Q: The target is a MarR family winged helix-turn-helix transcriptional regulator from an unclassified Paenibacillus.

Target sequence: MAKEMGQVFSSSVKTSCTKLEILCHIHSRTEMNQLELQTLLGVDAAAVTRHLRDLKEQQLIFSRKNENDKRNIIVALTPQGESELTELTRRKELFLDKMTRDFSDEELKVMTSFIARISSNLK

Starting antibody Fv, each chain numbered sequentially: VH: EVQLQQSGAELVRAGSSVKMSCKASGYDFTNHNMNWVKQRPGQGLEWIGYIFPKNGYTKYNEKFKGKTTLTVDKSSSTAYMQLRSLTSEDSAVYFCARDAVTSESIFLAYWGQGTTLTVSS VL: DIQMTQTTSSLSASLGDRVTISCRASQDANYPYNWYQQKPDGTVSLLIYYIDNLSSGVPSRFSGSGSGTDYSLTISNLEQEDIATYFCQQFHGNTFTFGGGTKLEIK

Folding the sequences together gives this model.
């Protein structure tokens, strides 16, 4: 189910859930270091590095070394990245609307609580 | 070759509006932000904002919000800047500039020749 | 808000001189600095991007350097065509911020 949802998201929104989440986090904070992104996303360093490389190739982000810790990479949106984020976010909202169609608010609340309980048990 | 050709000098009365143009050639107009920069006589450069032609997204320097409206016409590859409620403080040269991106930097790579605006009382 | 300060607004030098133009940012942040040249006729062009990379067609007598909040542009052998105003610029938070400019004249 998670893999199928990710595939439908990517075809509908024209980017992966993780890449869009990265762009949104950077946008809300103006810039972020790569270690902060690893913590927020809960993914390993290799996965973050691959996503950032892809986003740089698309000219949606750029990076610089942190003066206070040369091994830390700081990333920020490009003007193109900020401009395109609006369209990507709109597509995400359409996808979420489609995914939750025909669920009541009560059903979504129950489903969220079940997922939260599963997540808590796995910690 | 990237070229940005701006409209000619303007002499307008205080309180009125003006709309100037920047015609782009030599690149895909829809895939690059167009920036605008103000330079008052004898002074430095001040960034106004940018527009992304593909979707019309705009970002303004806070100082210019309410004064400035950026638009584009994709069919003619032309960007426009409108200034309203003109005062003598708006008398300046206005440049359009297209950015360029590397993995590590952003800069204004290509500049128009500038449009001189003179606001009379 | 980041402010860029070029404390020298005007500078006179002789042909062949080594000239250095300074720029300081108000925040201790390692953001990329760019340099622009504005000729006396008003035309503006990119000179240097990301501290020390020369734009296409820029003579090798131009160089950039710096770190932290202090950056500079150097012309190693001043020529007549180098009469211009030079602006530093930083990009942060999807905004462009320019220094006040340094006007370079020949004695």
């Amino acid at each position: 189910m998670a893999k199928e949802m990710g595939q439908v998201f990517s075809s509908s929104v024209k980017t992966s859930c993780t890449k869009l989440e990265i762009l949104c986090h950077i946008h809300s904070r103006t810039e972020m270091n790569q270690l902060e992104l690893q913590t927020l996303l809960g993914v390993d360093a290799a996965a973050v590095t691959r996503h950032l490389r892809d986003l740089k190739e698309q000219q949606l982000i750029f990076s610089r070394k942190n003066e206070n810790d040369k091994r830390n990479i700081i990333v920020a949106l490009t003007p193109q990245g900020e401009s395109e984020l609006t369209e990507l976010t709109r597509r995400k909202e359409l996808f979420l609307d489609k995914m939750t169609r025909d669920f009541s608010d009560e059903e979504l609340k129950v489903m969220t609580s079940f997922i939260a309980r599963i997540s808590s048990n796995l910690k | 070759e990237v070229q940005l050709q701006q409209s000619g000098a303007e002499l307008v009365r205080a309180g009125s509006s003006v709309k100037m143009s920047c015609k782009a050639s030599g690149y895909d107009f829809t895939n690059h932000n167009m920036n605008w920069v103000k330079q008052r006589p004898g002074q430095g450069l001040e960034w106004i904002g940018y527009i992304f032609p593909k979707n019309g997204y705009t970002k303004y320097n806070e100082k210019f919000k309410g004064k400035t409206t950026l638009t584009v016409d994709k069919s003619s590859s032309t960007a426009y800047m409108q200034l309203r409620s003109l005062t003598s403080e708006d008398s300046a040269v206005y440049f359009c500039a297209r950015d360029a991106v590397t993995s590590e930097s952003i800069f204004l790579a290509y500049w128009g020749q500038g449009t001189t605006l003179t606001v009379s009382s | 808000d980041i402010q860029m300060t070029q404390t020298t607004s005007s500078l006179s030098a002789s042909l062949g001189d080594r000239v250095t133009i300074s720029c300081r940012a108000s925040q201790d942040a390692n953001y990329p600095y760019n340099w622009y040249q504005q000729k006396p006729d008003g035309t503006v062009s990119l000179l240097i991007y990301y501290i020390d990379n020369l734009s296409s067609g820029v003579p090798s007598r131009f160089s950039g350097s710096g770190s932290g909040t202090d950056y500079s542009l150097t012309i190693s052998n001043l020529e007549q065509e180098d009469i211009a105003t030079y602006f530093c610029q930083q990009f942060h938070g999807n905004t462009f911020t320019f220094g006040g400019g340094t006007k370079l004249e020949i004695k």

A: The structures are modeled, so every effect on binding is a prediction rather than a measurement.

Q: What comes of heavy-chain I to V at position 106 with light-chain P to N at position 32?

A: The pair is computed to be neutral, so the starting design remains the template. In CDR-H3, valine keeps isoleucine's packing against the target's F62 and P79 but loses T78. Light-chain position 32 only grazes the target with either residue.

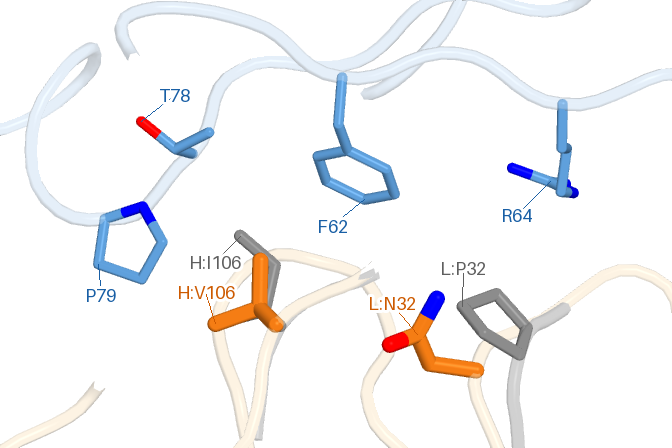
Heavy-chain I106V and light-chain P32N near target F62, R64, T78 and P79, with old side chains gray, new ones orange and target residues blue. Dashes in these pictures mark polar contacts in a single prediction; the discussion ignores those that don't recur across predictions.

Q: What about light-chain N to Y at position 30 and N to H at position 94?

A: This variant is expected to be a much weaker binder. In the template, N30 hydrogen-bonds to the target's R64 and K65, and N94 to E82. Rings may fit these polar sites poorly, but the variant has no reliable placement to confirm that.

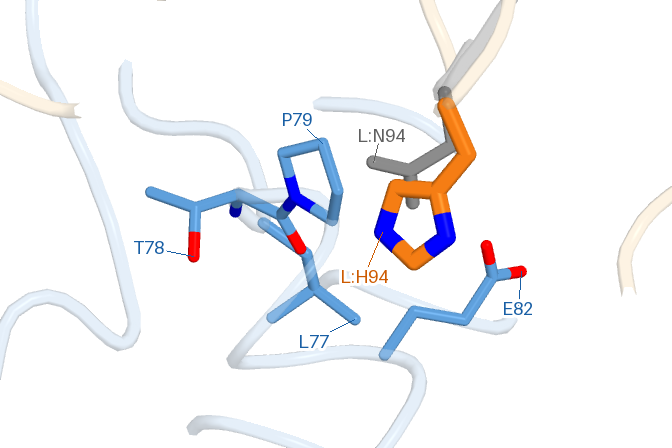
Light-chain N94H overlaid on the template's pose, near target L77, T78, P79 and E82.

Q: And heavy-chain Y to N at position 57 with E to L at position 104?

A: Together they are computed to be strongly unfavorable. Y57, in CDR-H2, lies against the target's helix at E82 and S83 and hydrogen-bonds to E82, while E104 is peripheral. Losing the ring is a plausible cause, though the new contacts are uncertain.

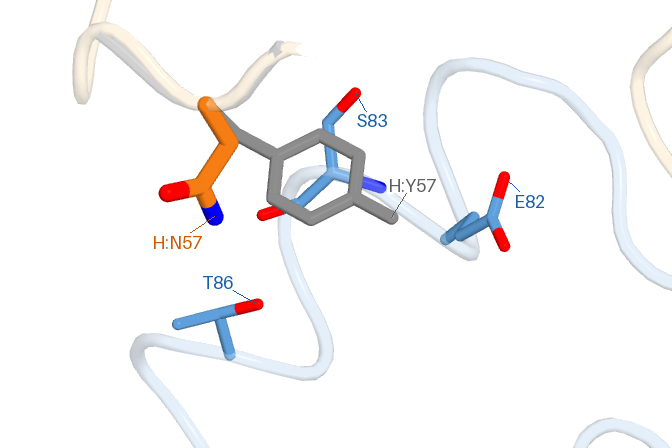
Heavy-chain Y57N overlaid on the template's pose, near target E82, S83 and T86.

Q: How does heavy-chain N to W at position 55 fare with V to P at position 101?

A: A far weaker binder is expected, with no dependable pose. N55 hydrogen-bonds to the target's S83 backbone, and V101 rests on Q59 and T78. Tryptophan could crowd the helix, or proline could distort CDR-H3.

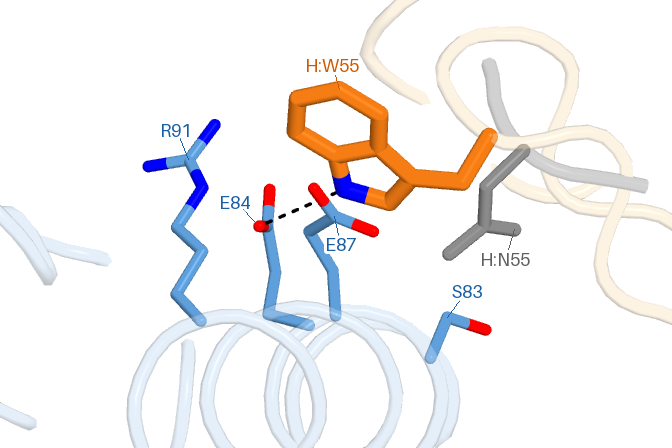
Heavy-chain N55W near target S83, E84, E87 and R91.

Q: What follows from heavy-chain Y to F at position 57 and light-chain Y to E at position 50?

A: The combination is computed to be very unfavorable. Phenylalanine lacks the hydroxyl that can bond to the target's E82, and glutamate puts a charge where a ring skims R64. Without a trustworthy pose, neither can be singled out.

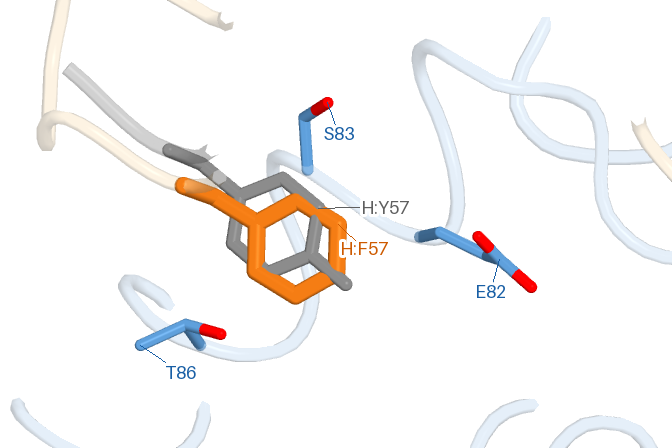
Heavy-chain Y57F near target E82, S83 and T86.

Q: Suppose heavy-chain position 57 goes from Y to A, and light-chain position 50 from Y to F?

A: That is expected to be a weaker binder, again of uncertain placement. The light-chain change is conservative, whereas alanine removes the ring covering the target's E82 and S83. Every replacement of Y57 accompanies a loss, which suggests that tyrosine matters, although none is made alone.

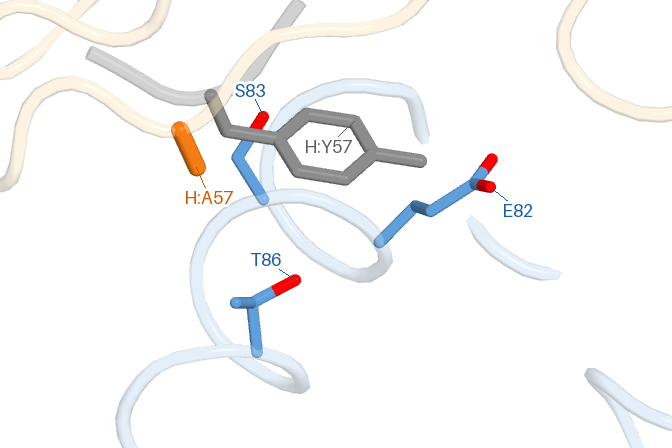
Heavy-chain Y57A near target E82, S83 and T86.

Q: What about light-chain N to K at position 30 and N to Q at position 94?

A: This variant is expected to be a stronger binder and becomes the template. In CDR-L1, K30 trades asparagine's hydrogen bonds for packing on the target's R64 and a salt bridge to E67. In CDR-L3, Q94 still lies against E82, but its hydrogen bond shifts to the L77 backbone. Longer, flexible polar side chains may reach partners that asparagine cannot.

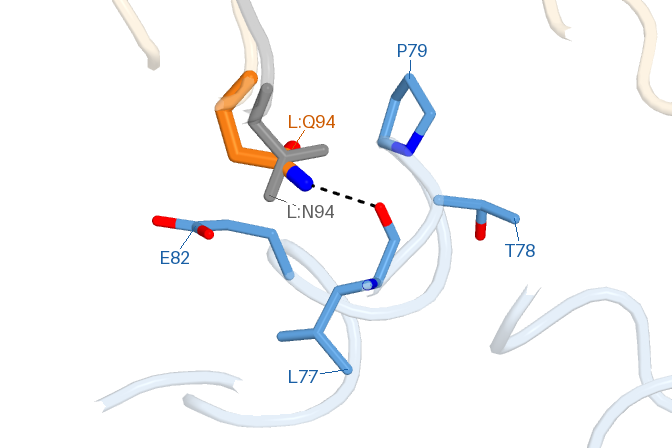
Light-chain N94Q near target L77, T78, P79 and E82.

Q: And light-chain Q to Y at position 94 with F to K at position 96?

A: These changes are computed to be highly unfavorable, leaving the pose unresolved. Tyrosine replaces the amide bonded to the target's L77, and lysine brings charge where F96 meets the nonpolar P79. Either could be costly.

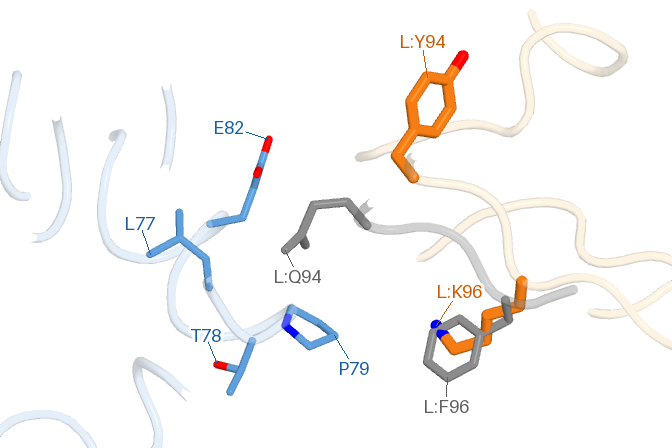
Light-chain Q94Y and F96K overlaid on the template's pose, near target L77, T78, P79 and E82.

Q: What happens with heavy-chain K to R at position 59 and light-chain F to M at position 91?

A: The result is expected to be a much weaker binder. K59 only brushes the target's E82 in this template, but F91 sits against F62 and P79. Methionine may not substitute for that flat ring, though its contacts cannot be modeled reliably.

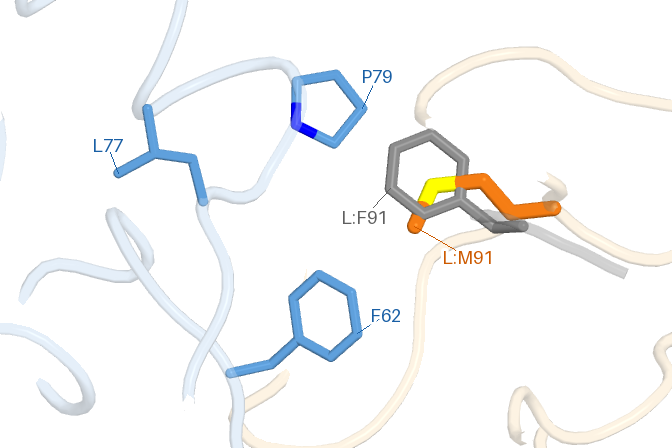
Light-chain F91M near target F62, L77 and P79.

Q: What if heavy-chain K to R at position 59 comes with heavy-chain S to D at position 105?

A: Binding is computed to be essentially unchanged, and the template stays. R59 forms a salt bridge with the target's E82, while position 105 remains at the fringe of F62. Arginine seems tolerated, which points toward F91M as the previous variant's problem.

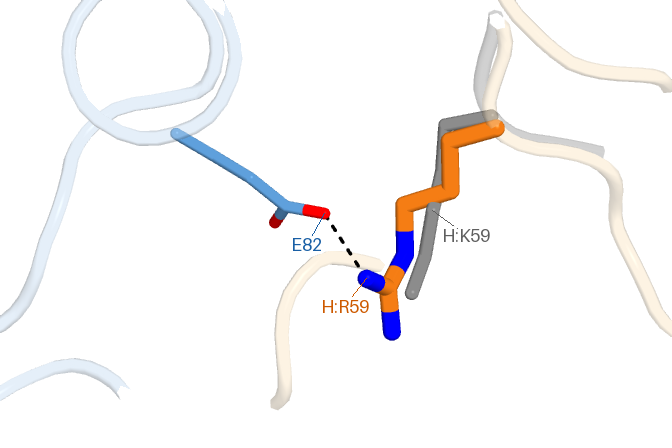
Heavy-chain K59R near target E82.

Q: How about heavy-chain E to Y at position 104 and S to T at position 105?

A: They are computed to be strongly unfavorable, with no convincing pose. Both original residues make only glancing contact near the target's F62, so the contacts do not explain the loss.

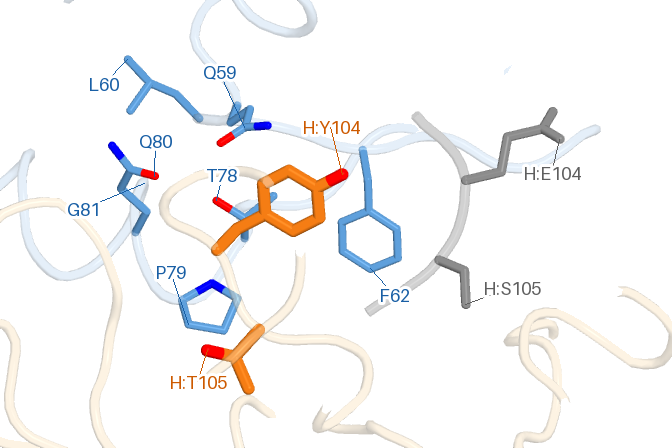
Heavy-chain E104Y and S105T overlaid on the template's pose, near target Q59, L60, F62 and T78 through G81.

Q: And heavy-chain N to M at position 55 with light-chain F to D at position 91?

A: A far weaker binder is expected. Methionine cannot reproduce N55's hydrogen bond to the target's S83 backbone, and aspartate would put a charge against nonpolar F62 and P79. Both explanations are tentative, since the placement is uncertain.

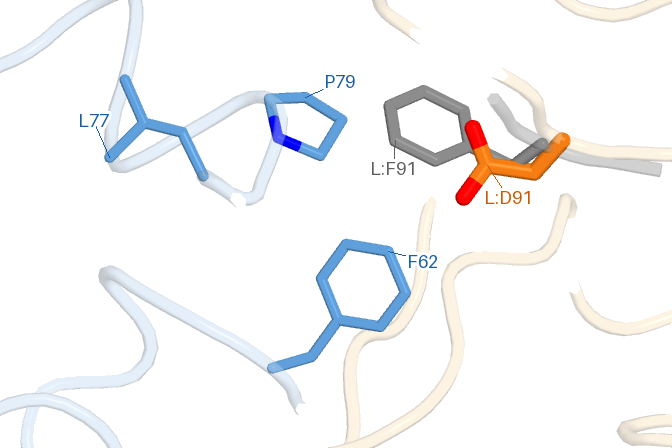
Light-chain F91D overlaid on the template's pose, near target F62, L77 and P79.

Q: What about heavy-chain N to V at position 33 and S to A at position 105?

A: The pair is computed to be favorable and is carried into the template. In CDR-H1, V33 gives up hydrogen bonds to the target's P79 backbone and S83 but still rests on P79, whose ring may prefer a nonpolar neighbor. A105 remains marginal. Light-chain A29 and K30 also gain backbone hydrogen bonds to the target's R64, so the benefit may be partly indirect.

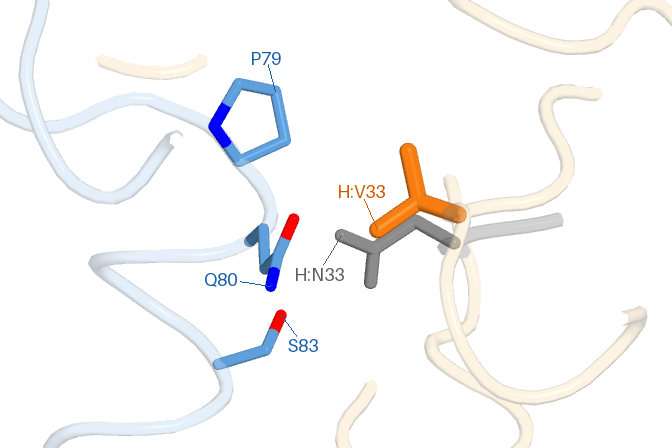
Heavy-chain N33V near target P79, Q80 and S83.

Q: What comes of heavy-chain F to V at position 52 and I to V at position 106?

A: This variant is expected to be a stronger binder and becomes the template. V52 keeps contact with the target's S83 but leaves Q80 and E84, while V106 retains F62, T78 and P79. Elsewhere on the heavy chain, N31 gains a hydrogen bond to Q80, N55 switches from S83's backbone to its side chain, and Y57 reaches T86. K54 loses its salt bridge to E84, and Y57 its hydrogen bond to E82. Smaller side chains may let the loops resettle, but neither change is isolated.

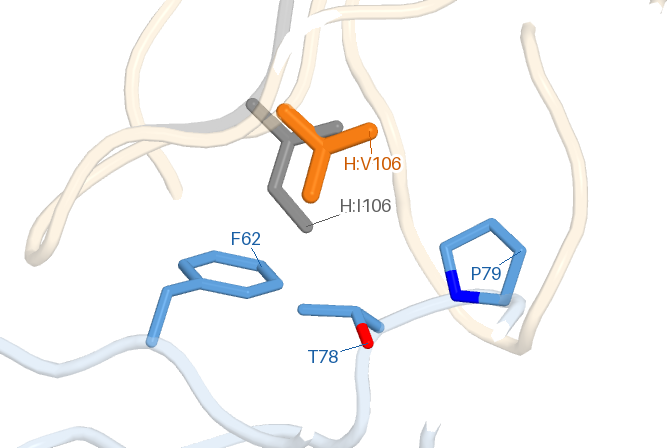
Heavy-chain I106V near target F62, T78 and P79.

Q: Which design is best overall?

A: That last template is expected to be a much stronger binder than the start, with moderate confidence in its interface. It carries heavy-chain V33, V52, A105 and V106, and light-chain K30 and Q94.

Its sequence: VH: EVQLQQSGAELVRAGSSVKMSCKASGYDFTNHVMNWVKQRPGQGLEWIGYIVPKNGYTKYNEKFKGKTTLTVDKSSSTAYMQLRSLTSEDSAVYFCARDAVTSEAVFLAYWGQGTTLTVSS VL: DIQMTQTTSSLSASLGDRVTISCRASQDAKYPYNWYQQKPDGTVSLLIYYIDNLSSGVPSRFSGSGSGTDYSLTISNLEQEDIATYFCQQFHGQTFTFGGGTKLEIK

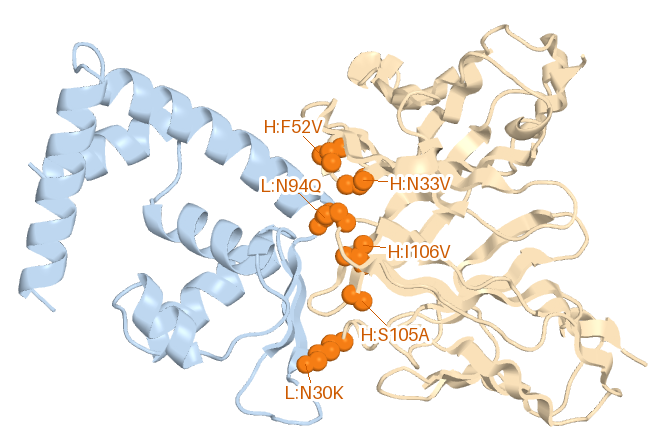
The final complex, with the target pale blue, the binder pale orange and side chains that differ from the start as orange spheres.

Q: What does this target want from a binder?

A: The predictions favor nonpolar cover over the target's F62, T78 and P79, supplied by valines at heavy-chain 33, 101 and 106 and rings at heavy-chain 50 and light-chain 91. Along the helix from E82 to T86, they favor heavy-chain V52, N55 and Y57, with the flexible amide of light-chain Q94 reaching L77.

On the target's strands, heavy-chain S103 bonds backbone to backbone with S63, and light-chain Y31 lies across I74 to A76. Lysine suits light-chain 30 near acidic target residues, pairing with E31 in the final model.

Since all changes come in pairs, the cautions are tentative: avoid rings at light-chain 30 and 94, charge at light-chain 91 and 96, large hydrophobic residues at heavy-chain 55 and 104, and replacing heavy-chain Y57 or light-chain F91.